The target is the YprB ribonuclease H-like domain-containing protein from Verrucomicrobiales.

Target sequence: MRDIVYFDLETQRSFNDVKGDKSKMGVSVAVTYSTKAGKYFVYGEDEMDALVTQLRKADLVVGHNHMEFDYPVLQKYTVLELREQTVNLDTMLDLQEITGRRWKLDAVAAGSLGIGKSASGVDALKWWQEYLKTGENKPLIDIAEYCAVDVKVTKCVYEYGVEHGHVKIDDGSAVPVEVAVSWK

Starting minibinder sequence: MLKVEKDGKTLNVENENGKKATISDPFSTLPTGKDLYFLRFTEGDKDSSDPNSLGAQAFDSLEDALDFIEQ

Here is the predicted structure of the unmutated complex.
């Protein structure tokens, strides 16, 4: 059975906090969904070896900008060059290639699925600070829930694109932009 | 046998071994059939012997979430 792994992570520090060195941002939580296993996986920072193994074994890793963001962040935890060690569909990069511009996942989800914006990555950084301050797991679980929502959104966008041969993007105009895709 | 109590949009569940969890639907804006359920152990955050110390899990169906905590 083909294993498609949908993937997202949240960071401990912002891009600006580390002056653009993504390998210093640190992972707070990562979440995957594996079609072969039929389940979600929630990874804490101490479980990054298991995450990397899952990504490498996947027949396809699907994410939104994971090639240029999440994999550089993961470099802190592995000596492997994940871009070379994985098979990928990056929905942001593919849509950028087709349209000439970058699109946020929220814009694609709004156009294609009719859903509203979820909590931002800024909220996840705030929850990480609460975790550091209190030592309580609840803020980490809040991050995991937020991350799982983004994994589900990514999965639904990919599936929509496979089913319809296109996605729709809310660019702020009255009618979403329809973009043909060849996702498989 | 699970004990299940509804509290608004959250389910409070307890399995036969006394483990307790909440199950919520954090993604209620999707069309029918694209659901997400998020399970939180109410005591899972203190199990330091578990490699997954977060004590949380996500599911595409309520049935899967209930099956998970029942075991």
């Amino acid at each position: 059975m083909r294993d498609i792994v949908y993937f997202d992570l949240e960071t401990q520090r912002s891009f600006n906090d580390v002056k653009g060195d993504k390998s210093k941002m640190g992972v707070s939580v990562a979440v995957t969904y594996s079609t072969k296993a039929g389940k979600y996986f929630v990874y804490g920072e101490d479980e990054m070896d298991a995450l990397v193994t899952q990504l490498r074994k996947a027949d396809l890793v699907v994410g939104h900008n994971h090639m240029e963001f999440d994999y550089p962040v993961l470099q802190k935890y592995t000596v492997l060059e994940l871009r070379e060690q994985t098979v990928n569909l990056d929905t942001m990069l593919d849509l950028q290639e087709i349209t000439g511009r970058r699109w946020k996942l929220d814009a694609v989800a709004a156009g294609s699925l009719g859903i509203g914006k979820s909590a931002s990555g800024v909220d996840a950084l705030k929850w990480w600070q609460e975790y550091l301050k209190t030592g309580e797991n609840k803020p980490l679980i809040d991050i995991a829930e937020y991350c799982a929502v983004d994994v589900k959104v990514t999965k639904c966008v990919y599936e929509y694109g496979v089913e319809h041969g296109h996605v729709k993007i809310d660019d702020g105009s009255a009618v979403p932009v329809e973009v043909a895709v060849s996702w498989k | 046998m699970l004990k299940v109590e509804k509290d608004g949009k959250t389910l409070n569940v307890e399995n036969e071994n006394g483990k307790k969890a909440t199950i919520s639907d954090p993604f209620s804006t999707l069309p029918t059939g694209k659901d997400l359920y998020f399970l939180r152990f109410t005591e899972g955050d203190k199990d330091s012997s578990d490699p997954n110390s977060l004590g949380a899990q996500a599911f595409d169906s309520l049935e899967d979430a209930l099956d998970f905590i029942e075991q």

All structures and binding outcomes here are computer predictions, not measurements.

## Variant 1: positions 27, 40 and 52

The binder received F27->I, R40->M and N52->R. F27 had rested against target I115, V149 and V153, while N52 grazed target V42 and E47. R40 had lain on target I141 and formed salt bridges with D142 and E145.

The variant scored far below the starting design, which remained the running best. It could not be placed reliably on the target. Methionine cannot pair with acidic side chains, one plausible cause among the three changes.

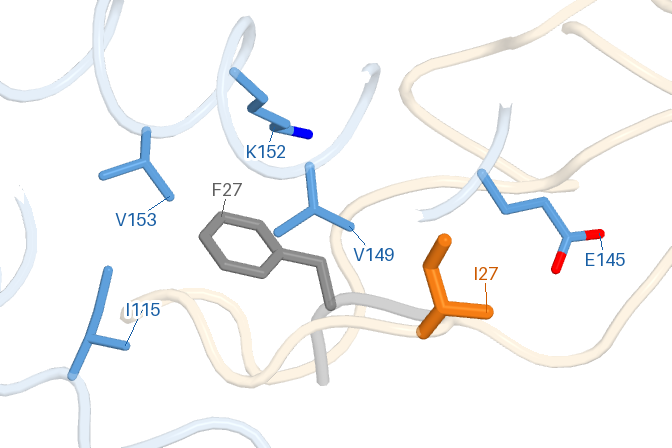
F27->I near target I115, V149 and V153, with the old side chain gray, the new one orange and target residues blue. Only one of the repeated predictions is pictured each time, with dashes for its possible hydrogen bonds; some don't hold up in repeat predictions, and the text doesn't count them.

## Variant 2: positions 36, 38 and 60

This variant combined L36->E, F38->R and D60->Y. L36 had contacted target Y40, V149 and K152, and F38 target I141, A144 and E145. D60 had hydrogen-bonded to target Y40 and paired with K152 and K155.

The predicted loss was large, leaving no trustworthy binding arrangement. Burying charges against a largely nonpolar surface was probably costly, and tyrosine also forfeited the aspartate's charge.

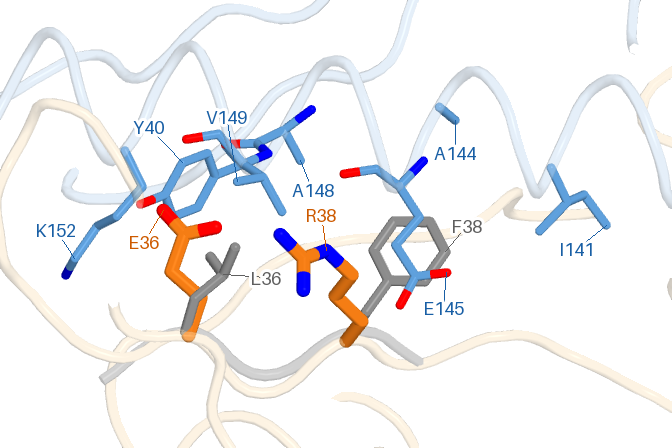
F38->R and L36->E, overlaid on the earlier pose, near target Y40, I141, E145 and V149.

## Variant 3: positions 24, 36 and 40

S24->A altered a serine that only brushed target E145. Alongside it, L36->E replaced the leucine between target Y40 and V149, and R40->V the arginine paired with target D142 and E145.

Binding was predicted to weaken sharply, and the binder's position became uncertain. A buried carboxylate, missing salt bridges or both could account for this.

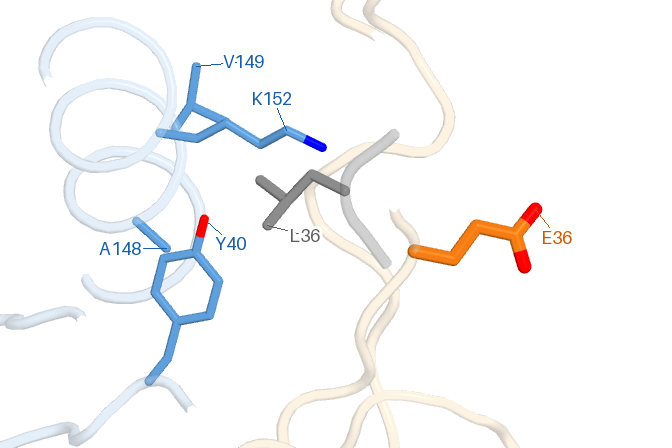
L36->E near target Y40, A148, V149 and K152.

## Variant 4: positions 34, 36 and 54

Next came K34->E, L36->Y and L54->S. K34 had touched target C156, L36 target Y40, V149 and K152, and L54 target L140.

This variant scored far below the running best and had no dependable placement. Tyrosine may have been too bulky for the leucine's site, while serine offered little nonpolar surface at 54.

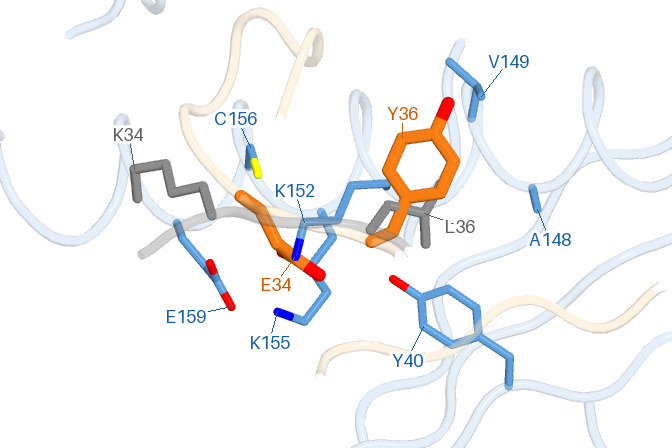
L36->Y and K34->E, overlaid on the earlier pose, near target Y40, V149, K152 and C156.

## Variant 5: positions 36, 38 and 53

The substitutions were L36->I, F38->K and S53->P. L36 and F38 had covered the target helix from I141 to K152, and the backbone of S53 had hydrogen-bonded to target N137.

A large predicted loss followed, with no clear docking arrangement. Lysine seemed a poor substitute for a ring lying on nonpolar residues, although isoleucine's branching or proline's rigidity could also have mattered.

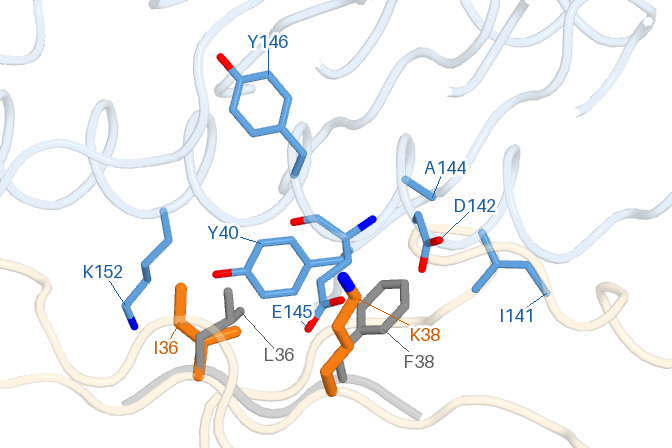
F38->K and L36->I, overlaid on the earlier pose, near target Y40, I141, A144 and E145.

## Variant 6: positions 26, 52 and 55

Three loop residues changed through P26->V, N52->S and G55->P. P26 had rested on target E145 and V149. N52 had only skimmed target V42 and E47, and G55 target I141.

The variant scored above the starting design and became the running best, carrying all three substitutions forward. V26 kept the proline's partners, S52 grazed target E47, and P55 settled against target I141. Binder F27 traded target V149 for C156, and binder L30 loosened its hold. The proline at 55 may have helped by adding nonpolar contact and stiffening its loop, though it was not tested alone.

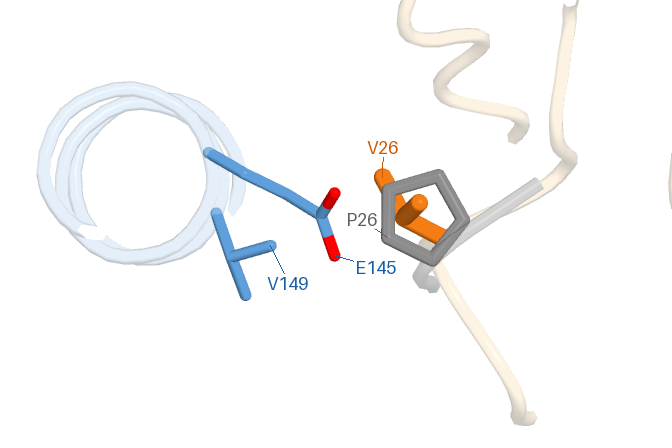
P26->V beside target E145 and V149.

## Variant 7: positions 26, 53 and 57

V26->F enlarged the residue against target E145 and V149. It came with S53->K and Q57->Y, at residues that lightly touched target E47 and the target's Y40–V42 strand, respectively.

The set was predicted to weaken binding. F26 reached no new partners, Y57 made no lasting contact, and binder F27 left target C156. K53 gained a salt bridge to target E47, apparently too little to compensate.

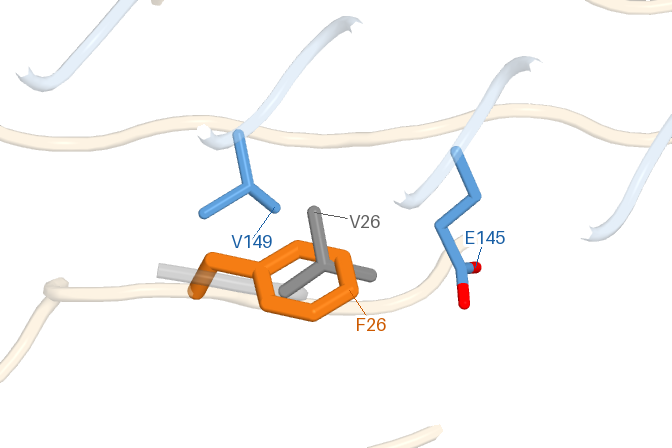
V26->F beside target E145 and V149.

## Variant 8: positions 36, 55 and 58

This variant carried L36->A, P55->E and A58->G. L36 had nestled among target Y40, A148, V149 and K152. P55 had lain on target I141, and A58 on target Y40.

It scored far below the running best, and its position on the target was unresolved. Each substitution stripped away nonpolar contact surface, which probably left the interface poorly filled.

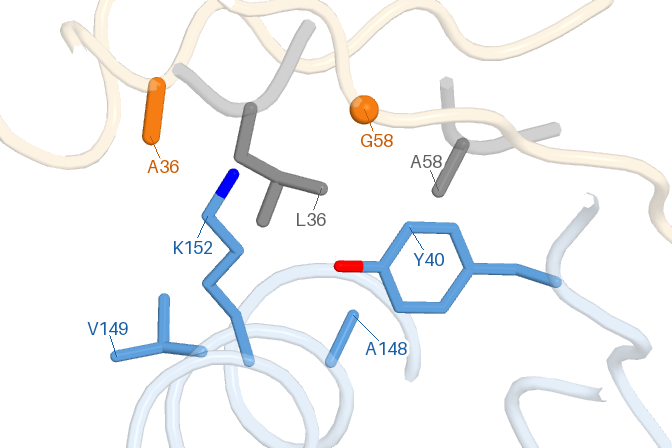
L36->A and A58->G near target Y40, A148, V149 and K152.

## Variant 9: positions 30, 40 and 56

L30->I changed a residue at the fringe of target L113 and I115. R40->E reversed the charge facing target D142 and E145, and A56->G removed a methyl group from against target I141.

The result was a predicted loss, with a shifted pose. E40 stayed on target I141 but paired with K138 instead. I30 had no stable partner, G56 only brushed the target, and binder F27 lost target C156. The new salt bridge may have partly offset those surrendered.

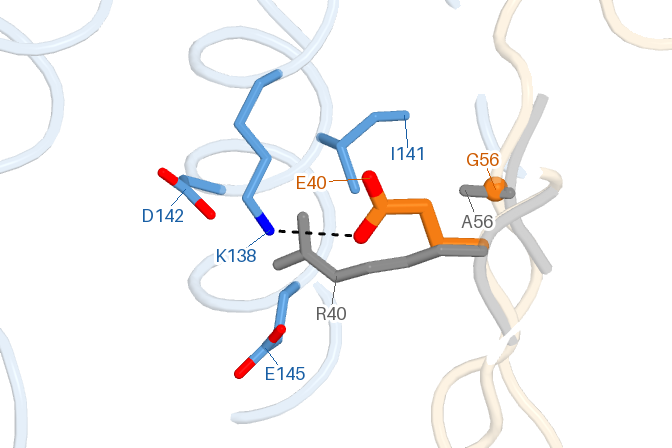
R40->E and A56->G near target K138, I141, D142 and E145.

## Variant 10: positions 27, 45 and 50

F27->N replaced a ring touching target I115, K152, V153 and C156. It was joined by D45->H and D50->N, at aspartates without lasting target contacts.

Binding was predicted to strengthen, and all three substitutions entered the new running best. None of the new side chains held a steady contact. Elsewhere, binder S52 engaged target V42, including a hydrogen bond to its backbone, and S53 hydrogen-bonded to target D46, while D60 lost target K155. Removing negative charge may have eased the loop's approach to the acidic target D46 and E47. The ring at 27 appeared dispensable in this setting.

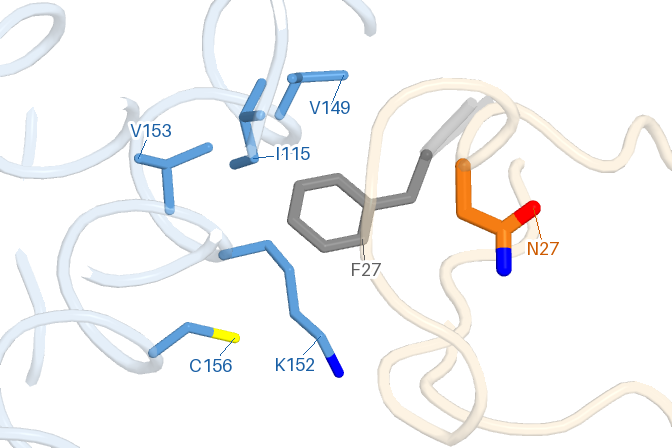
F27->N near target I115, K152, V153 and C156.

## Variant 11: positions 12, 32 and 66

N12->H, T32->E and L66->K altered strand, loop and helix residues, none in steady contact with the target.

The variant scored level with the running best and was not kept. The new residues also stayed clear of the target, which likely explains the neutral result. A salt bridge appeared between binder K34 and target E159 without evident benefit.

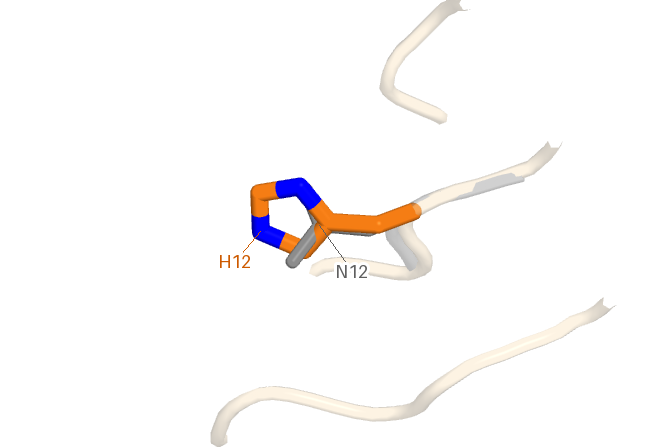
N12->H, with no target residue near enough to be drawn.

## Variant 12: positions 38, 47 and 57

The binder received F38->L, D47->N and Q57->T. F38 had spanned target I141, A144, E145 and A148, and Q57 had hydrogen-bonded to the backbone of target Y40. D47 had no regular partner.

The predicted loss was large. L38 retained only target E145, N47 stayed unengaged, and binder R40 lost its salt bridges. T57 kept the backbone bond and added one to target K39. Leucine probably covered too little of the helix, and new hydrogen bonds here and elsewhere did not make up the difference.

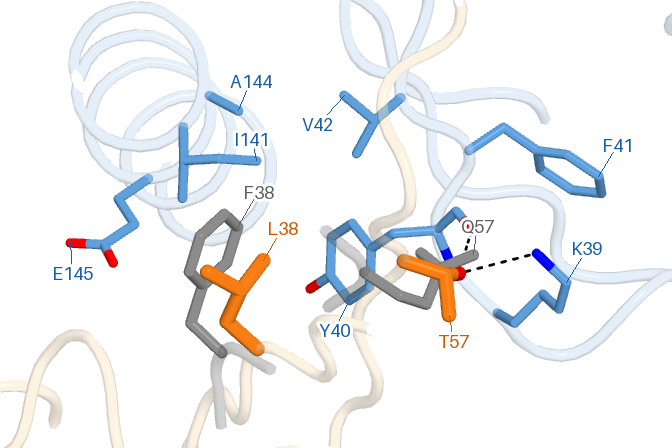
F38->L and Q57->T near target K39, Y40, I141, A144 and E145.

## Variant 13: positions 30, 34 and 60

L30->V and K34->T shortened residues touching target K152 and C156, respectively. D60->Y replaced the aspartate that bonded to target Y40 and paired with K152.

These substitutions were predicted to weaken binding greatly. V30 and T34 lost touch with the target, and Y60 met target Y33 instead. The backbone of binder D35 switched from target K152 to Y40. Losing the interactions around that lysine plausibly unsettled this end of the interface.

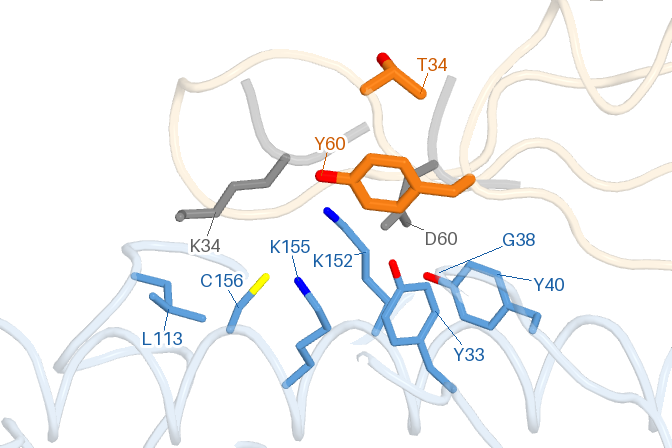
D60->Y and K34->T near target Y33, Y40, K152 and C156.

## Variant 14: positions 35, 36 and 51

Here the substitutions were D35->W, L36->Y and P51->N. The backbone of D35 had bonded to target K152, L36 had sat among target Y40, A148, V149 and K152, and P51 had grazed target E47.

The variant fell far below the running best in score. W35 kept the backbone bond and leaned on target K152 and C156, while N51 engaged target F41 and V42. Y36 bonded to the backbone of target E145 but left Y40. Binder K34, S53 and L54 each lost a contact, suggesting that the bulky rings disturbed the wider fit.

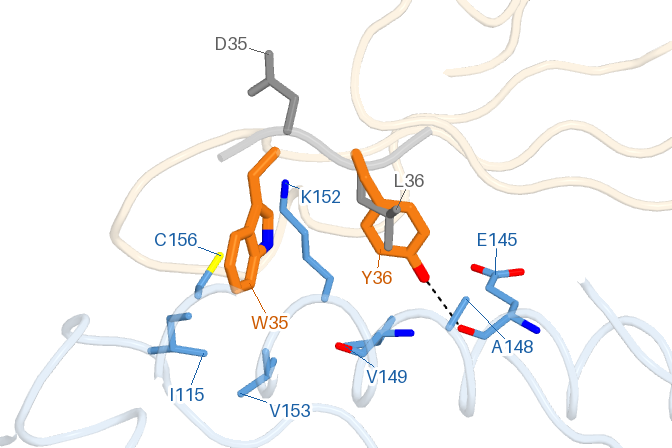
L36->Y and D35->W near target E145, V149, K152 and C156.

## Variant 15: positions 40, 54 and 56

This variant combined R40->P, L54->F and A56->E. R40 had paired with target D142 and E145, L54 had fitted among target V29, V42, G44 and L140, and A56 had touched target I141.

A steep predicted loss left no credible placement. Proline removed the charge and may have distorted its strand, while the larger residues at 54 and 56 could have crowded their sites.

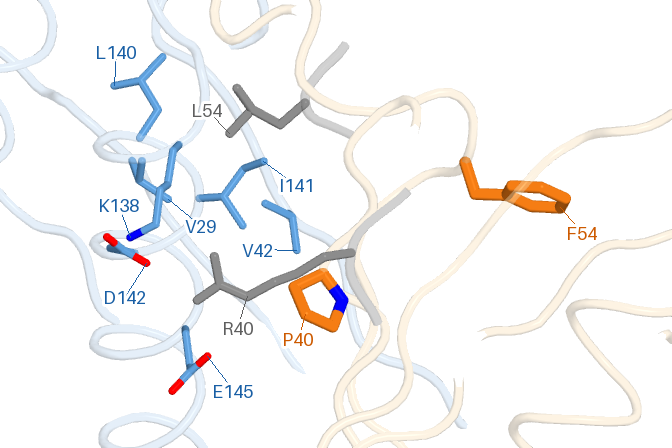
L54->F and R40->P, overlaid on the earlier pose, near target V42, L140, D142 and E145.

## Variant 16: positions 35, 36 and 57

D35->N, L36->P and Q57->F all fell in strands. D35 had bonded through its backbone to target K152, L36 had lain between target Y40 and V149, and Q57 had bonded to the backbone of target Y40.

The variant scored far lower than the running best and could not be positioned with confidence. Proline was a likely culprit, since it lacks both leucine's reach and the amide hydrogen used in strand pairing.

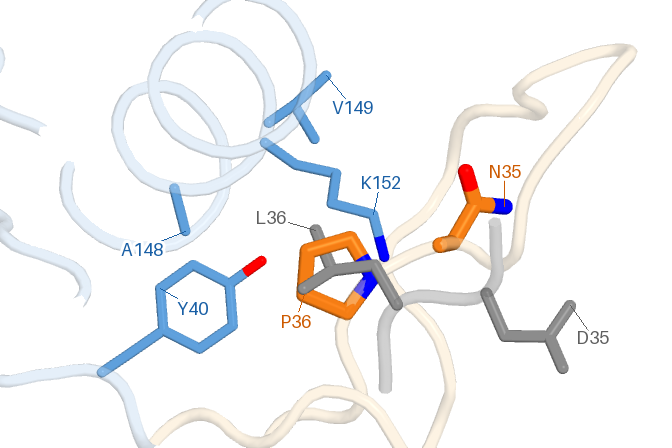
L36->P and D35->N near target Y40, A148, V149 and K152.

## Variant 17: positions 29, 36 and 38

T29->F changed a residue that just reached target I115. L36->M and F38->W replaced the side chains covering target Y40 and the helix from I141 to K152.

Predicted binding was essentially unchanged, so the running best stood. M36 and W38 preserved their predecessors' partners, with W38 adding target V42 and a hydrogen bond to E145. F29 met target Y146 and V149, while binder S52 loosened against target V42. A flexible nonpolar chain at 36 and a broad ring at 38 apparently conserved the fit.

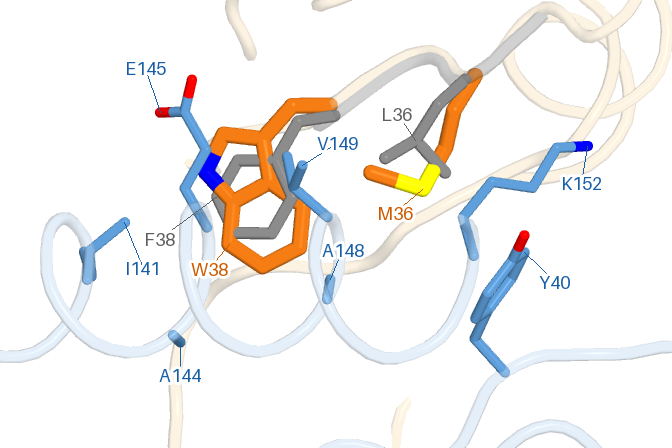
F38->W and L36->M near target Y40, I141, E145 and V149.

## Variant 18: positions 26, 50 and 55

V26->P, N50->D and P55->G restored starting residues. V26 had touched target E145, P55 had rested on target N137 and I141, and N50 had no steady partner.

The reversal brought a predicted loss. P26 contacted target E145 and V149, D50 stayed unengaged, and G55 only grazed target I141. Binder N27 and D60 gained contacts, but S53 lost target D46, and L54 lost target V42 and G44. A more flexible, more acidic loop may have seated less well.

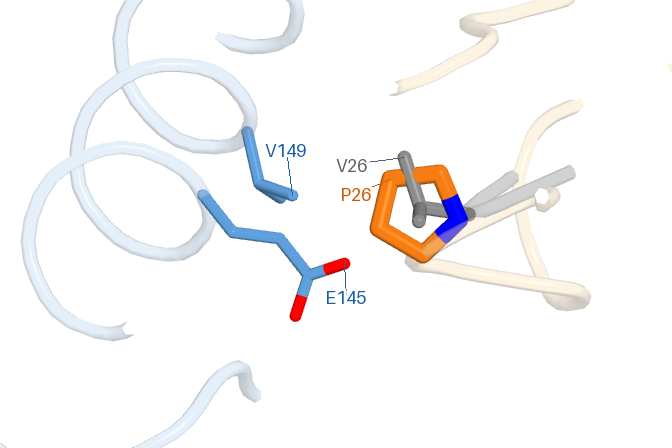
V26->P beside target E145 and V149.

## What the predictions favor

The best design overall was variant 10, which scored above the start and had a confidently modelled interface. It carried P26->V, F27->N, D45->H, D50->N, N52->S and G55->P.

Final sequence: MLKVEKDGKTLNVENENGKKATISDVNSTLPTGKDLYFLRFTEGHKDSSNPSSLPAQAFDSLEDALDFIEQ

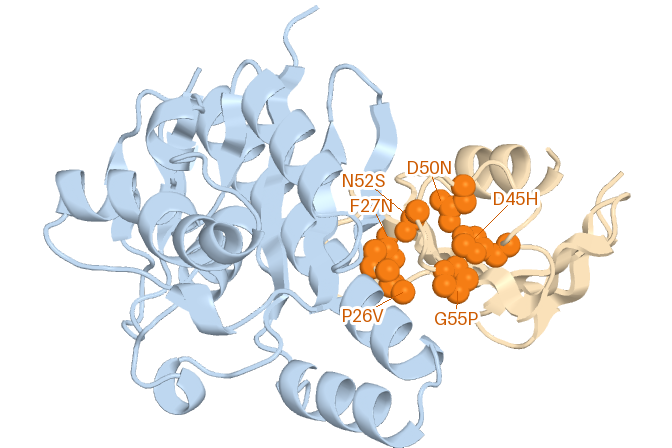
The final complex, with the target pale blue, the binder pale orange and side chains that differ from the start as orange spheres.

Because substitutions always came in groups, preferences at single positions remain inferences. The predictions favor a binder strand laid along the target helix from I141 to K152. Binder position 36 suited leucine or methionine against target Y40, A148 and V149, and position 38 a large aromatic ring over target I141 and A144. Beside this core, they favor arginine at 40 facing target D142 and E145, and aspartate at 60 meeting target Y40 and K152.

In the binder's adjoining loop, the favored pattern was serines at 52 and 53 for hydrogen bonds to target V42, D46 and E47, leucine at 54 against target L140, and proline at 55 on target I141, with fewer acidic residues nearby. Alanines at 56 and 58 supplied close nonpolar contacts, and Q57 bonded to the target backbone.

The predictions argue against charge at 36 or 38, shrinking either residue, tyrosine at 36 or 60, proline in the contacting strand, and giving up R40. Extra contacts did not bring a predicted gain when they came at the expense of these anchors.